Q: An arginine on a helix of the toxin ParE1, from Planktotalea frisia, meets several side chains of a nanobody at once. How does it fit into the site?

Target: MSSFFVSDAASLRINEIYRCTRKTWGDPQARKYILGLFDLFDQLARRERPWRVIPAEFGVQGYFTQYEKHFLFWRKRKDGGISILSILAQNMDVANHLSSDAK

Starting nanobody: QVQLQESGGGLVQAGGSLRLSCAVSGISFSDYGSYWYRQAPGKQRELVAIIGKRNATFYADSAKGRFTISRDNTKNTVYLQMDNLKPEDTAVYYCNALKKDDEYWGQGTQVTVSS

Structure prediction before any mutation:
């Protein structure tokens, strides 16, 4: 069975996303955004959504997928599932934040 | 007819525990994400926890470490286990089911935590 694991770093990013989305767009939009993100985790764990390889220049092995205004960073697990490494807004310094979250 | 029926509320001493249940009928609940909200008198509605259809969870800061959301799709039910309850947890607790723009709410169950 394909499954996903959300790292501690990614969990903190999800909390930040909820808070920022609620402040900017209100609670209904924030909960839809979070549930949509969970659906994406499930789709990626089943390999039912396209992905790209993280560019080598970021120094982190893995894949990324765009979700709305964020990039989702993830790796394959030995058990056939995935690990969610980080979720970063498209305007963030990805190289710096991804390296830190992936440790 | 879609129905969300909360149960398990009541009066409890501070430090105690309660388990809320929300039974869902009239929809294929396994296709929906779910939430618990709460509203204390004179306050705005506050998210407590979210659970995805494949059991990913999110907790508001006020619930983290003390509350656990779970679901049983064979019973079309979502649960909220509340431990180490405090007087500030006193509120009406509501469950919801959401799929895209298709959203349903329960009527609420009262939780009262006495000191």
């Amino acid at each position: 069975m394909s499954s996903f694991f959300v790292s501690d770093a990614a969990s903190l990013r999800i909390n930040e996303i909820y808070r920022c989305t609620r402040k900017t767009w209100g609670d209904p939009q924030a909960r839809k955004y979070i549930l949509g993100l969970f659906d994406l985790f499930d789709q990626l764990a089943r390999r039912e959504r396209p992905w790209r390889v993280i560019p080598a220049e970021f120094g982190v092995q893995g894949y990324f997928t765009q979700y709305e205004k964020h990039f989702l960073f993830w790796r394959k697990r030995k058990d056939g599932g995935i690990s969610i490494l980080s979720i970063l807004a498209q305007n963030m310094d990805v190289a710096n934040h991804l390296s830190s979250d992936a440790k | 007819q879609v129905q969300l029926q909360e149960s398990g509320g009541g009066l409890v001493q501070a430090g105690g525990s309660l388990r809320l249940s929300c039974a869902v009928s009239g929809i294929s609940f396994s296709d929906y994400g779910s939430y618990w909200y709460r509203q204390a008198p004179g306050k705005q509605r506050e998210l407590v926890a979210i659970i995805g259809k494949r059991n990913a969870t999110f907790y508001a800061d006020s619930a983290k470490g003390r509350f656990t959301i779970s679901r049983d799709n064979t019973k079309n039910t979502v649960y909220l286990q509340m431990d180490n309850l405090k007087p500030e947890d006193t509120a009406v607790y509501y469950c919801n089911a959401l799929k895209k723009d298709d959203e349903y709410w329960g009527q609420g169950t009262q939780v009262t935590v006495s000191s």

A: Numbered sequentially along each chain, it is the target's Arg31, initially touching the binder's Tyr35, Tyr37, Ile50 and Glu103. Nearby, the target offers hydrophobic Ile34, Leu35 and Phe38, and acidic Asp27, Asp39 and Asp42. All structures and binding effects here are calculated, and only experiments could confirm them. Each candidate alters the template, the best binder so far, and is compared with it.

Q: Take lysine in place of both Tyr35 and Phe58. The tyrosine hydrogen-bonds to the target's Arg31 backbone, while the phenylalanine touches its Ile14, Asn15, Tyr18 and Phe38.

A: The pair is computed to be highly unfavorable. No reliable binding arrangement emerges, perhaps because flexible, charged chains substitute poorly for rings on a largely hydrophobic surface.

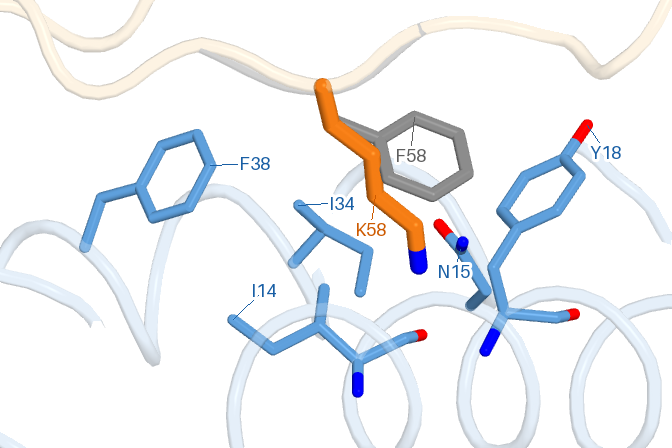
Lysine in place of Phe58, overlaid on the earlier pose near target Ile14, Asn15 and Phe38, with the old side chain gray, the new one orange and target residues blue. These views use one predicted model apiece and draw its polar contacts as dashes; the text follows the consensus of the predictions, so the two can differ.

Q: What about tyrosine in place of Ile50, which lies against the target's Arg31, Ile34 and Leu35?

A: That is computed to be favorable and becomes the template. The ring trades Arg31 for Phe38, and binder Tyr37 gains a hydrogen bond to target Tyr18. Although two neighboring contacts disappear, the larger side chain probably covers the hydrophobic patch better.

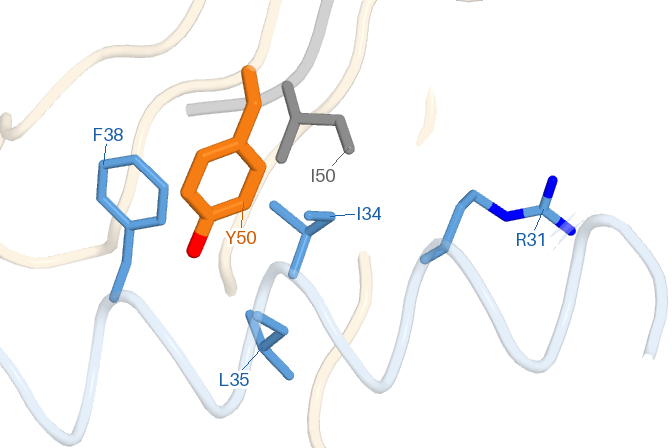
Tyrosine in place of Ile50, with target Arg31, Ile34, Leu35 and Phe38.

Q: And isoleucine in place of Thr57, which only grazes target Phe38?

A: The computed effect is unfavorable. Isoleucine is just as peripheral, so the contacts offer no explanation.

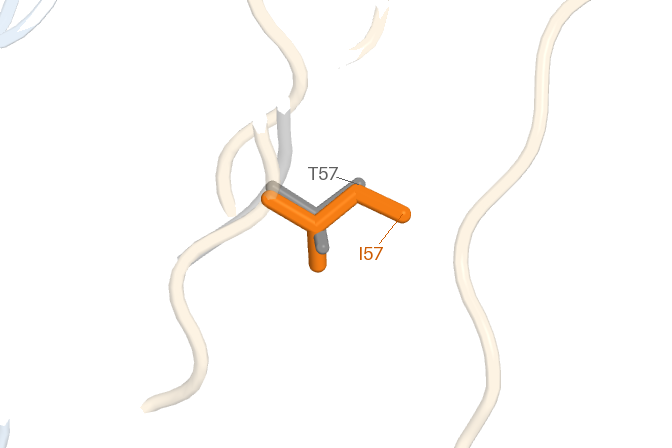
Isoleucine in place of Thr57, with no target residue close enough to draw.

Q: Suppose tyrosine goes in place of both Phe58 and Leu98. The former touches target Ile14, Asn15 and Phe38, the latter Arg31, Lys32 and Leu35.

A: Together they are computed to be strongly unfavorable. Tyr58 hydrogen-bonds to target Asn15 and Tyr98 to Asp39, but the nanobody moves and its Tyr35 loses the bond to the Arg31 backbone. The new bonds apparently cannot make up for the disturbed fit.

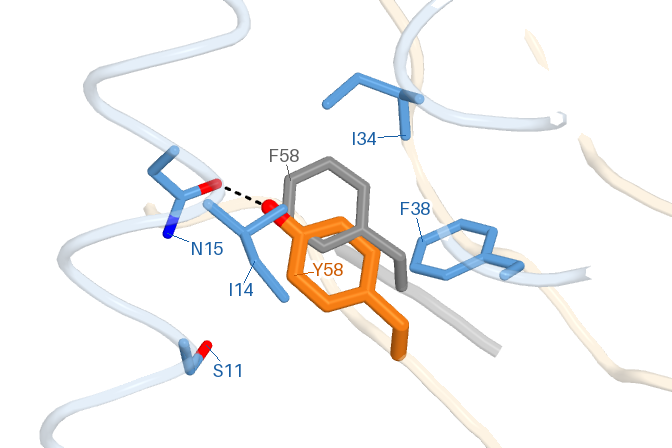
Tyrosine in place of Phe58, with target Ile14, Asn15 and Phe38.

Q: How about asparagine in place of Gly33, which skims target Leu35, with phenylalanine in place of Tyr35, which contacts Arg31 and Ile34?

A: This candidate is computed to be unfavorable. Asn33 settles against Leu35, while Phe35 keeps only Ile34. Without a hydroxyl it cannot bond to the Arg31 backbone, a plausible cost, though either replacement could be responsible.

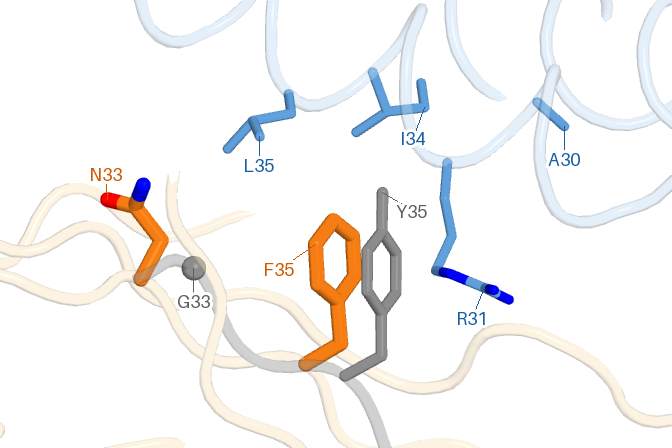
Phenylalanine in place of Tyr35 and asparagine in place of Gly33, with target Arg31, Ile34 and Leu35.

Q: Consider tryptophan in place of Tyr35 and leucine in place of Glu103. That tyrosine bonds to the target's Arg31 backbone, and the glutamate pairs with the arginine's charge.

A: The computed result is very unfavorable. The binder repositions, with Trp35 against target Leu35 and Leu103 merely touching Arg31. Losing both polar links to the arginine may be the cause.

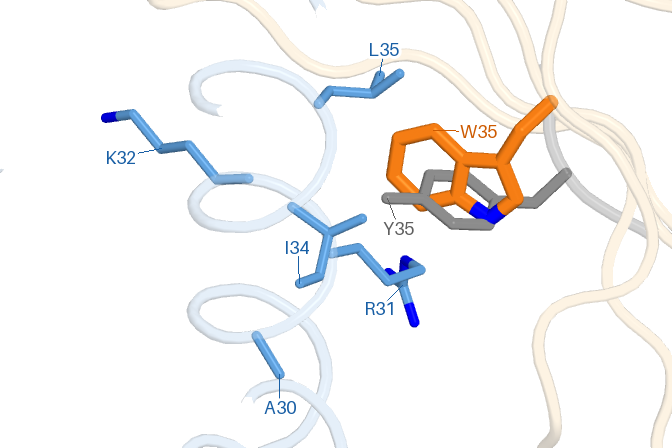
Tryptophan in place of Tyr35, with target Arg31, Ile34 and Leu35.

Q: What of serine in place of Arg54, with arginine in place of Lys99? Arg54 forms a salt bridge with target Asp42 but sits near Arg46, and Lys99 brushes Leu35.

A: The combination is computed to be favorable, and both enter the template. Both new residues make only faint contact, and the Asp42 bridge disappears, as does one from binder Asp101 to target Lys32. Relief of repulsion from Arg46 could outweigh those losses, but neither replacement is tested alone.

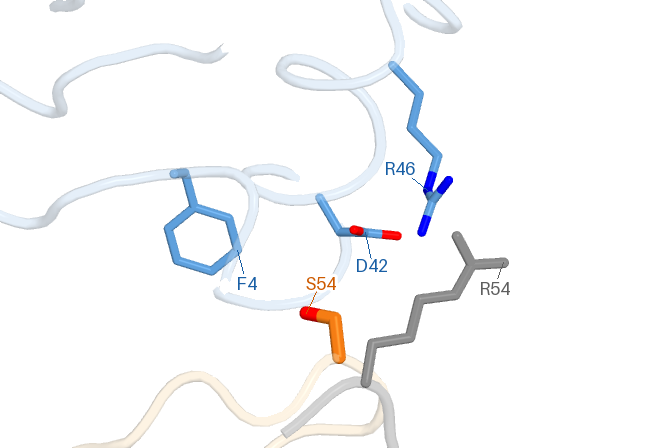
Serine in place of Arg54, with target Phe4, Asp42 and Arg46.

Q: Does anything change with arginine in place of Lys53, the salt-bridge partner of target Asp39?

A: It is computed to be about neutral, so the template stands. The bridge persists and binder Ser54 now rests against target Asp42. Either positive side chain seems to serve.

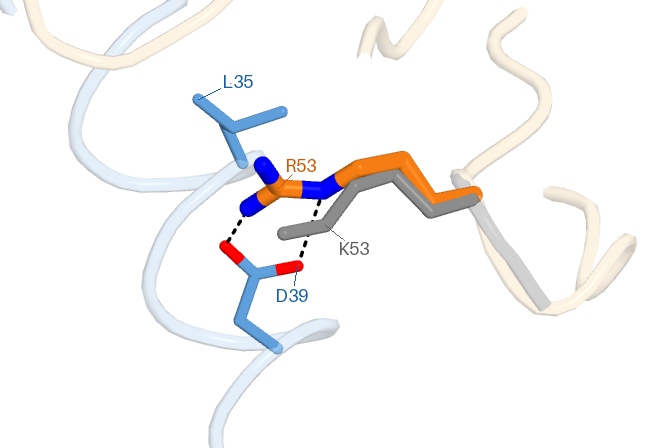
Arginine in place of Lys53, with target Leu35 and Asp39.

Q: Then take threonine in place of Tyr50, which covers target Ile34, Leu35 and Phe38, and valine in place of Lys53, which pairs with Asp39.

A: These are computed to be severely unfavorable, leaving no trustworthy model of the complex. Hydrophobic coverage presumably shrinks just as a charge pair vanishes.

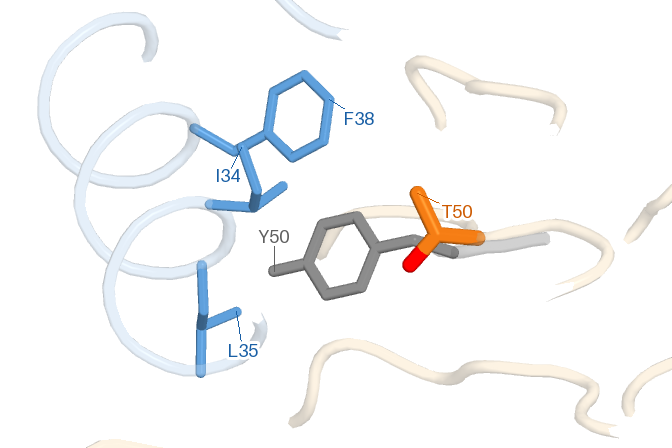
Threonine in place of Tyr50, with target Ile34, Leu35 and Phe38.

Q: How does phenylalanine fare in place of Leu98, which touches target Arg31 and Leu35?

A: On its own it is computed to be highly unfavorable. The ring retains only Leu35, the nanobody shifts, and binder Tyr35 and Tyr37 lose their bonds to the Arg31 backbone and Tyr18. As the earlier candidate with tyrosine here also moved, a ring may be too bulky.

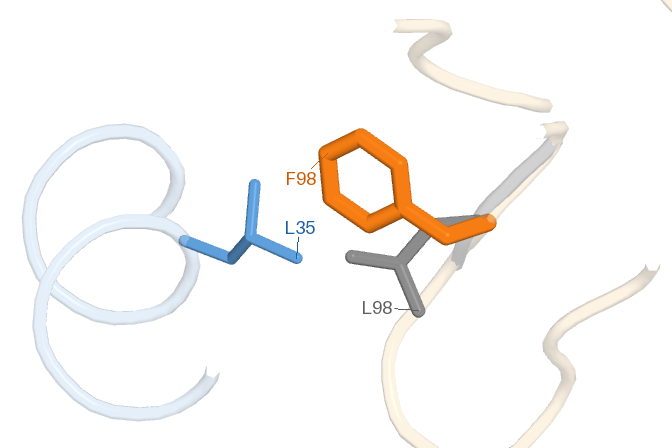
Phenylalanine in place of Leu98 beside target Leu35, with the old binder overlaid on the new pose.

Q: What happens with isoleucine back in place of Tyr50, the ring spanning target Ile34, Leu35 and Phe38?

A: The reversal is computed to be strongly unfavorable. Ile50 touches Arg31 again and gives up Phe38. Binder Tyr35 and Tyr37 form other hydrogen bonds to Arg31 but lose those to its backbone and to Tyr18, suggesting that Tyr50 also helps seat its neighbors.

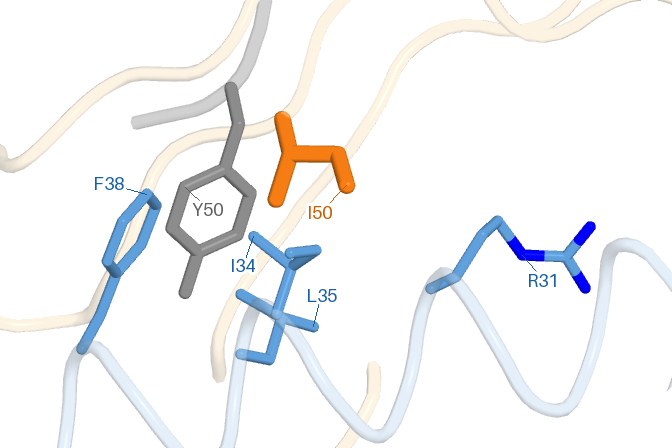
Isoleucine in place of Tyr50, with target Arg31, Ile34, Leu35 and Phe38.

Q: And leucine in place of Ala56, which sits against target Phe4 and Phe38, plus threonine in place of Phe58, which meets Ile14, Asn15 and Phe38?

A: That pairing is computed to be very unfavorable, and the binder's placement becomes uncertain. Leucine might crowd the target's two rings, or threonine might leave a gap.

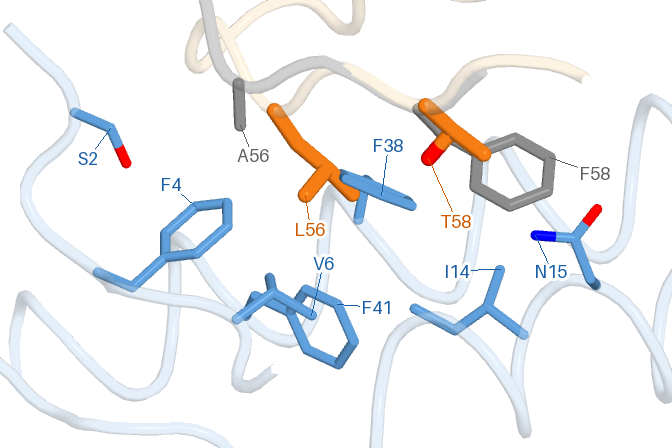
Threonine in place of Phe58 and leucine in place of Ala56, overlaid on the earlier pose near target Phe4, Ile14, Asn15 and Phe38.

Q: Suppose arginine goes in place of Tyr50 and histidine in place of Phe58. Both old rings touch target Phe38, the first also reaching Ile34 and Leu35, the second Ile14 and Asn15.

A: The outcome is computed to be unfavorable. His58 keeps Ile14 and Phe38, adds Ser11 and hydrogen-bonds to Asn15, but Arg50 holds only Phe38. More polar side chains probably suit this surface less well.

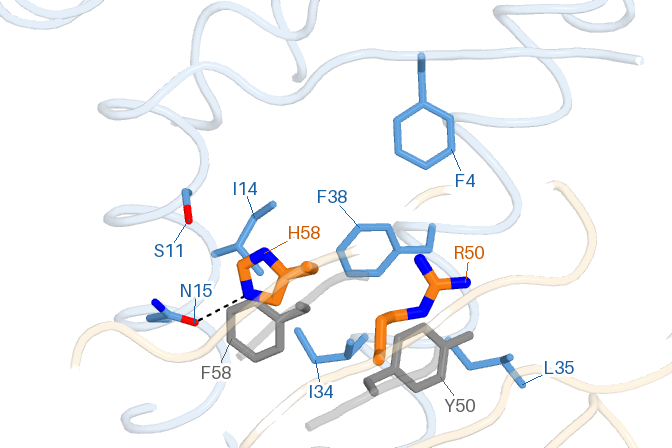
Histidine in place of Phe58 and arginine in place of Tyr50, with target Ile14, Asn15, Ile34, Leu35 and Phe38.

Q: What about just asparagine in place of Tyr35, which touches target Ile34 and bonds to the Arg31 backbone?

A: This single replacement is computed to be severely unfavorable. Asn35 makes no lasting contact, the binder slides, and its Tyr37 loses hydrogen bonds to target Tyr18 and Asp27. Asparagine can donate a hydrogen bond, but likely lacks tyrosine's reach and ring surface.

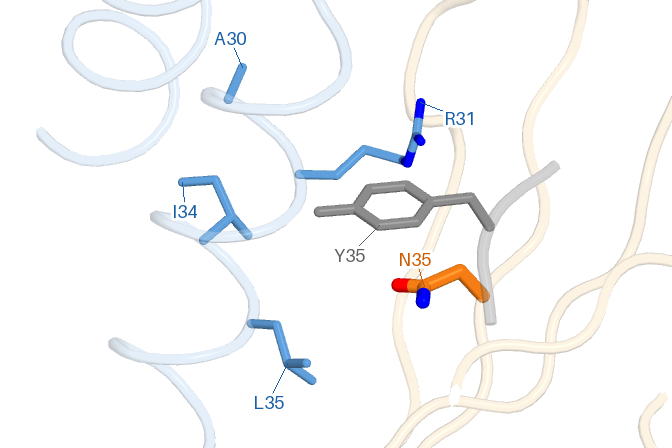
Asparagine in place of Tyr35, with target Arg31, Ile34 and Leu35.

Q: Take arginine in place of Tyr35, the partner of target Arg31 and Ile34, with tyrosine in place of Phe58, which lies along Ile14, Asn15 and Phe38.

A: The two are computed to be highly unfavorable, with no dependable bound structure. A positive charge beside Arg31 may be repelled, as with lysine earlier, though both of those candidates also change position 58.

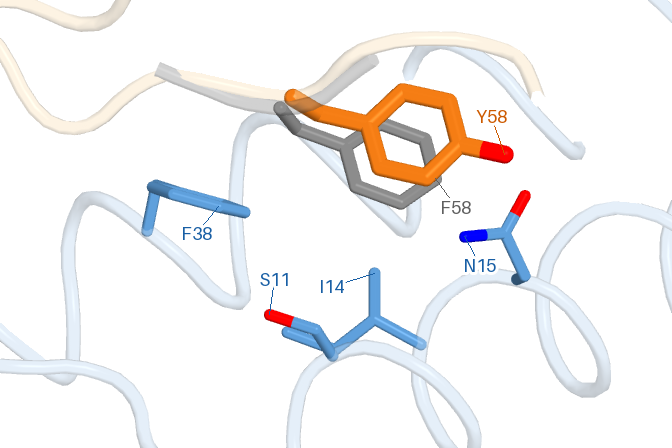
Tyrosine in place of Phe58, overlaid on the earlier pose near target Ser11, Ile14, Asn15 and Phe38.

Q: How about arginine in place of Lys53, paired with target Asp39, together with glycine in place of Ala56, which touches Phe4 and Phe38?

A: This is computed to be favorable, and the template takes both. Arg53 keeps the bridge, Gly56 only skims the two rings, and binder Ser54 meets target Asp42. Since Arg53 alone was neutral, the gain points to glycine, alone or in combination. Extra room or backbone flexibility may help the loop settle.

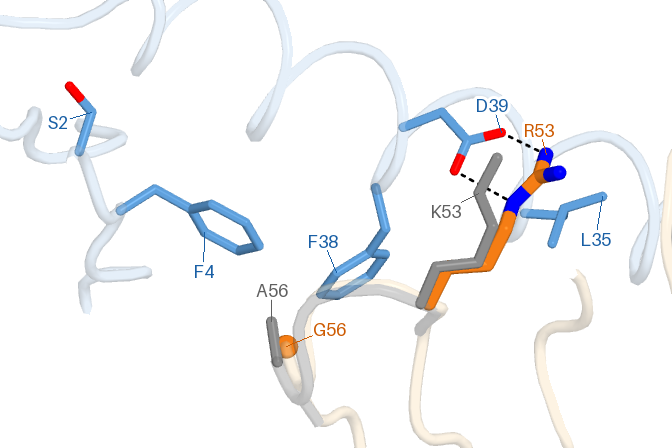
Glycine in place of Ala56 and arginine in place of Lys53, with target Phe4, Phe38 and Asp39.

Q: On this template, what does isoleucine do in place of Tyr50, which still covers target Ile34, Leu35 and Phe38?

A: Its computed effect is strongly unfavorable. Ile50 again exchanges Phe38 for Arg31, and the binder's bonds to the Arg31 backbone and Tyr18 are lost. The ring's reach appears to matter here too.

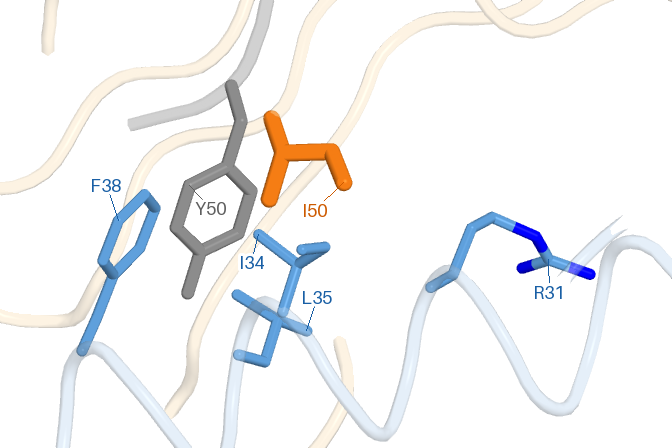
Isoleucine in place of Tyr50, with target Arg31, Ile34, Leu35 and Phe38.

Q: Which design comes out best?

A: The template carrying Tyr50, Arg53, Ser54, Gly56 and Arg99. It is computed to be far more favorable than the start, with a confidently modelled interface.

Final nanobody: QVQLQESGGGLVQAGGSLRLSCAVSGISFSDYGSYWYRQAPGKQRELVAYIGRSNGTFYADSAKGRFTISRDNTKNTVYLQMDNLKPEDTAVYYCNALRKDDEYWGQGTQVTVSS

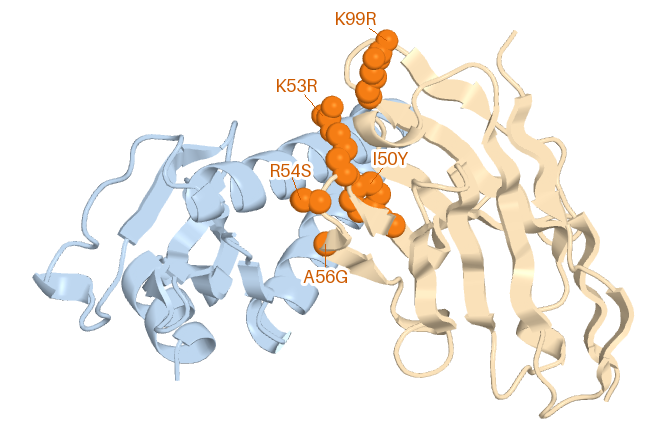
The whole final complex, with the target pale blue, the binder pale orange and side chains that differ from the start as orange spheres.

Q: So what does this target want from a binder?

A: The predictions favor an aromatic core: Tyr50 across the target's Ile34, Leu35 and Phe38, Tyr35 bonded to its Arg31 backbone, and Phe58 against Ile14, Asn15 and Phe38, though position 58 is never changed alone. Binder Tyr37, never varied, bonds to target Tyr18 and Asp27. Around that core, the favored design has leucine at 98, a positive residue at 53 facing Asp39, Glu103 facing Arg31, and small residues at 54 and 56.

The predictions argue against shrinking or charging the core rings, putting a ring at 98 or isoleucine at 57, and possibly placing positive charge near target Arg46. New hydrogen bonds do not appear to repay a disturbed fit around Arg31 and the hydrophobic patch.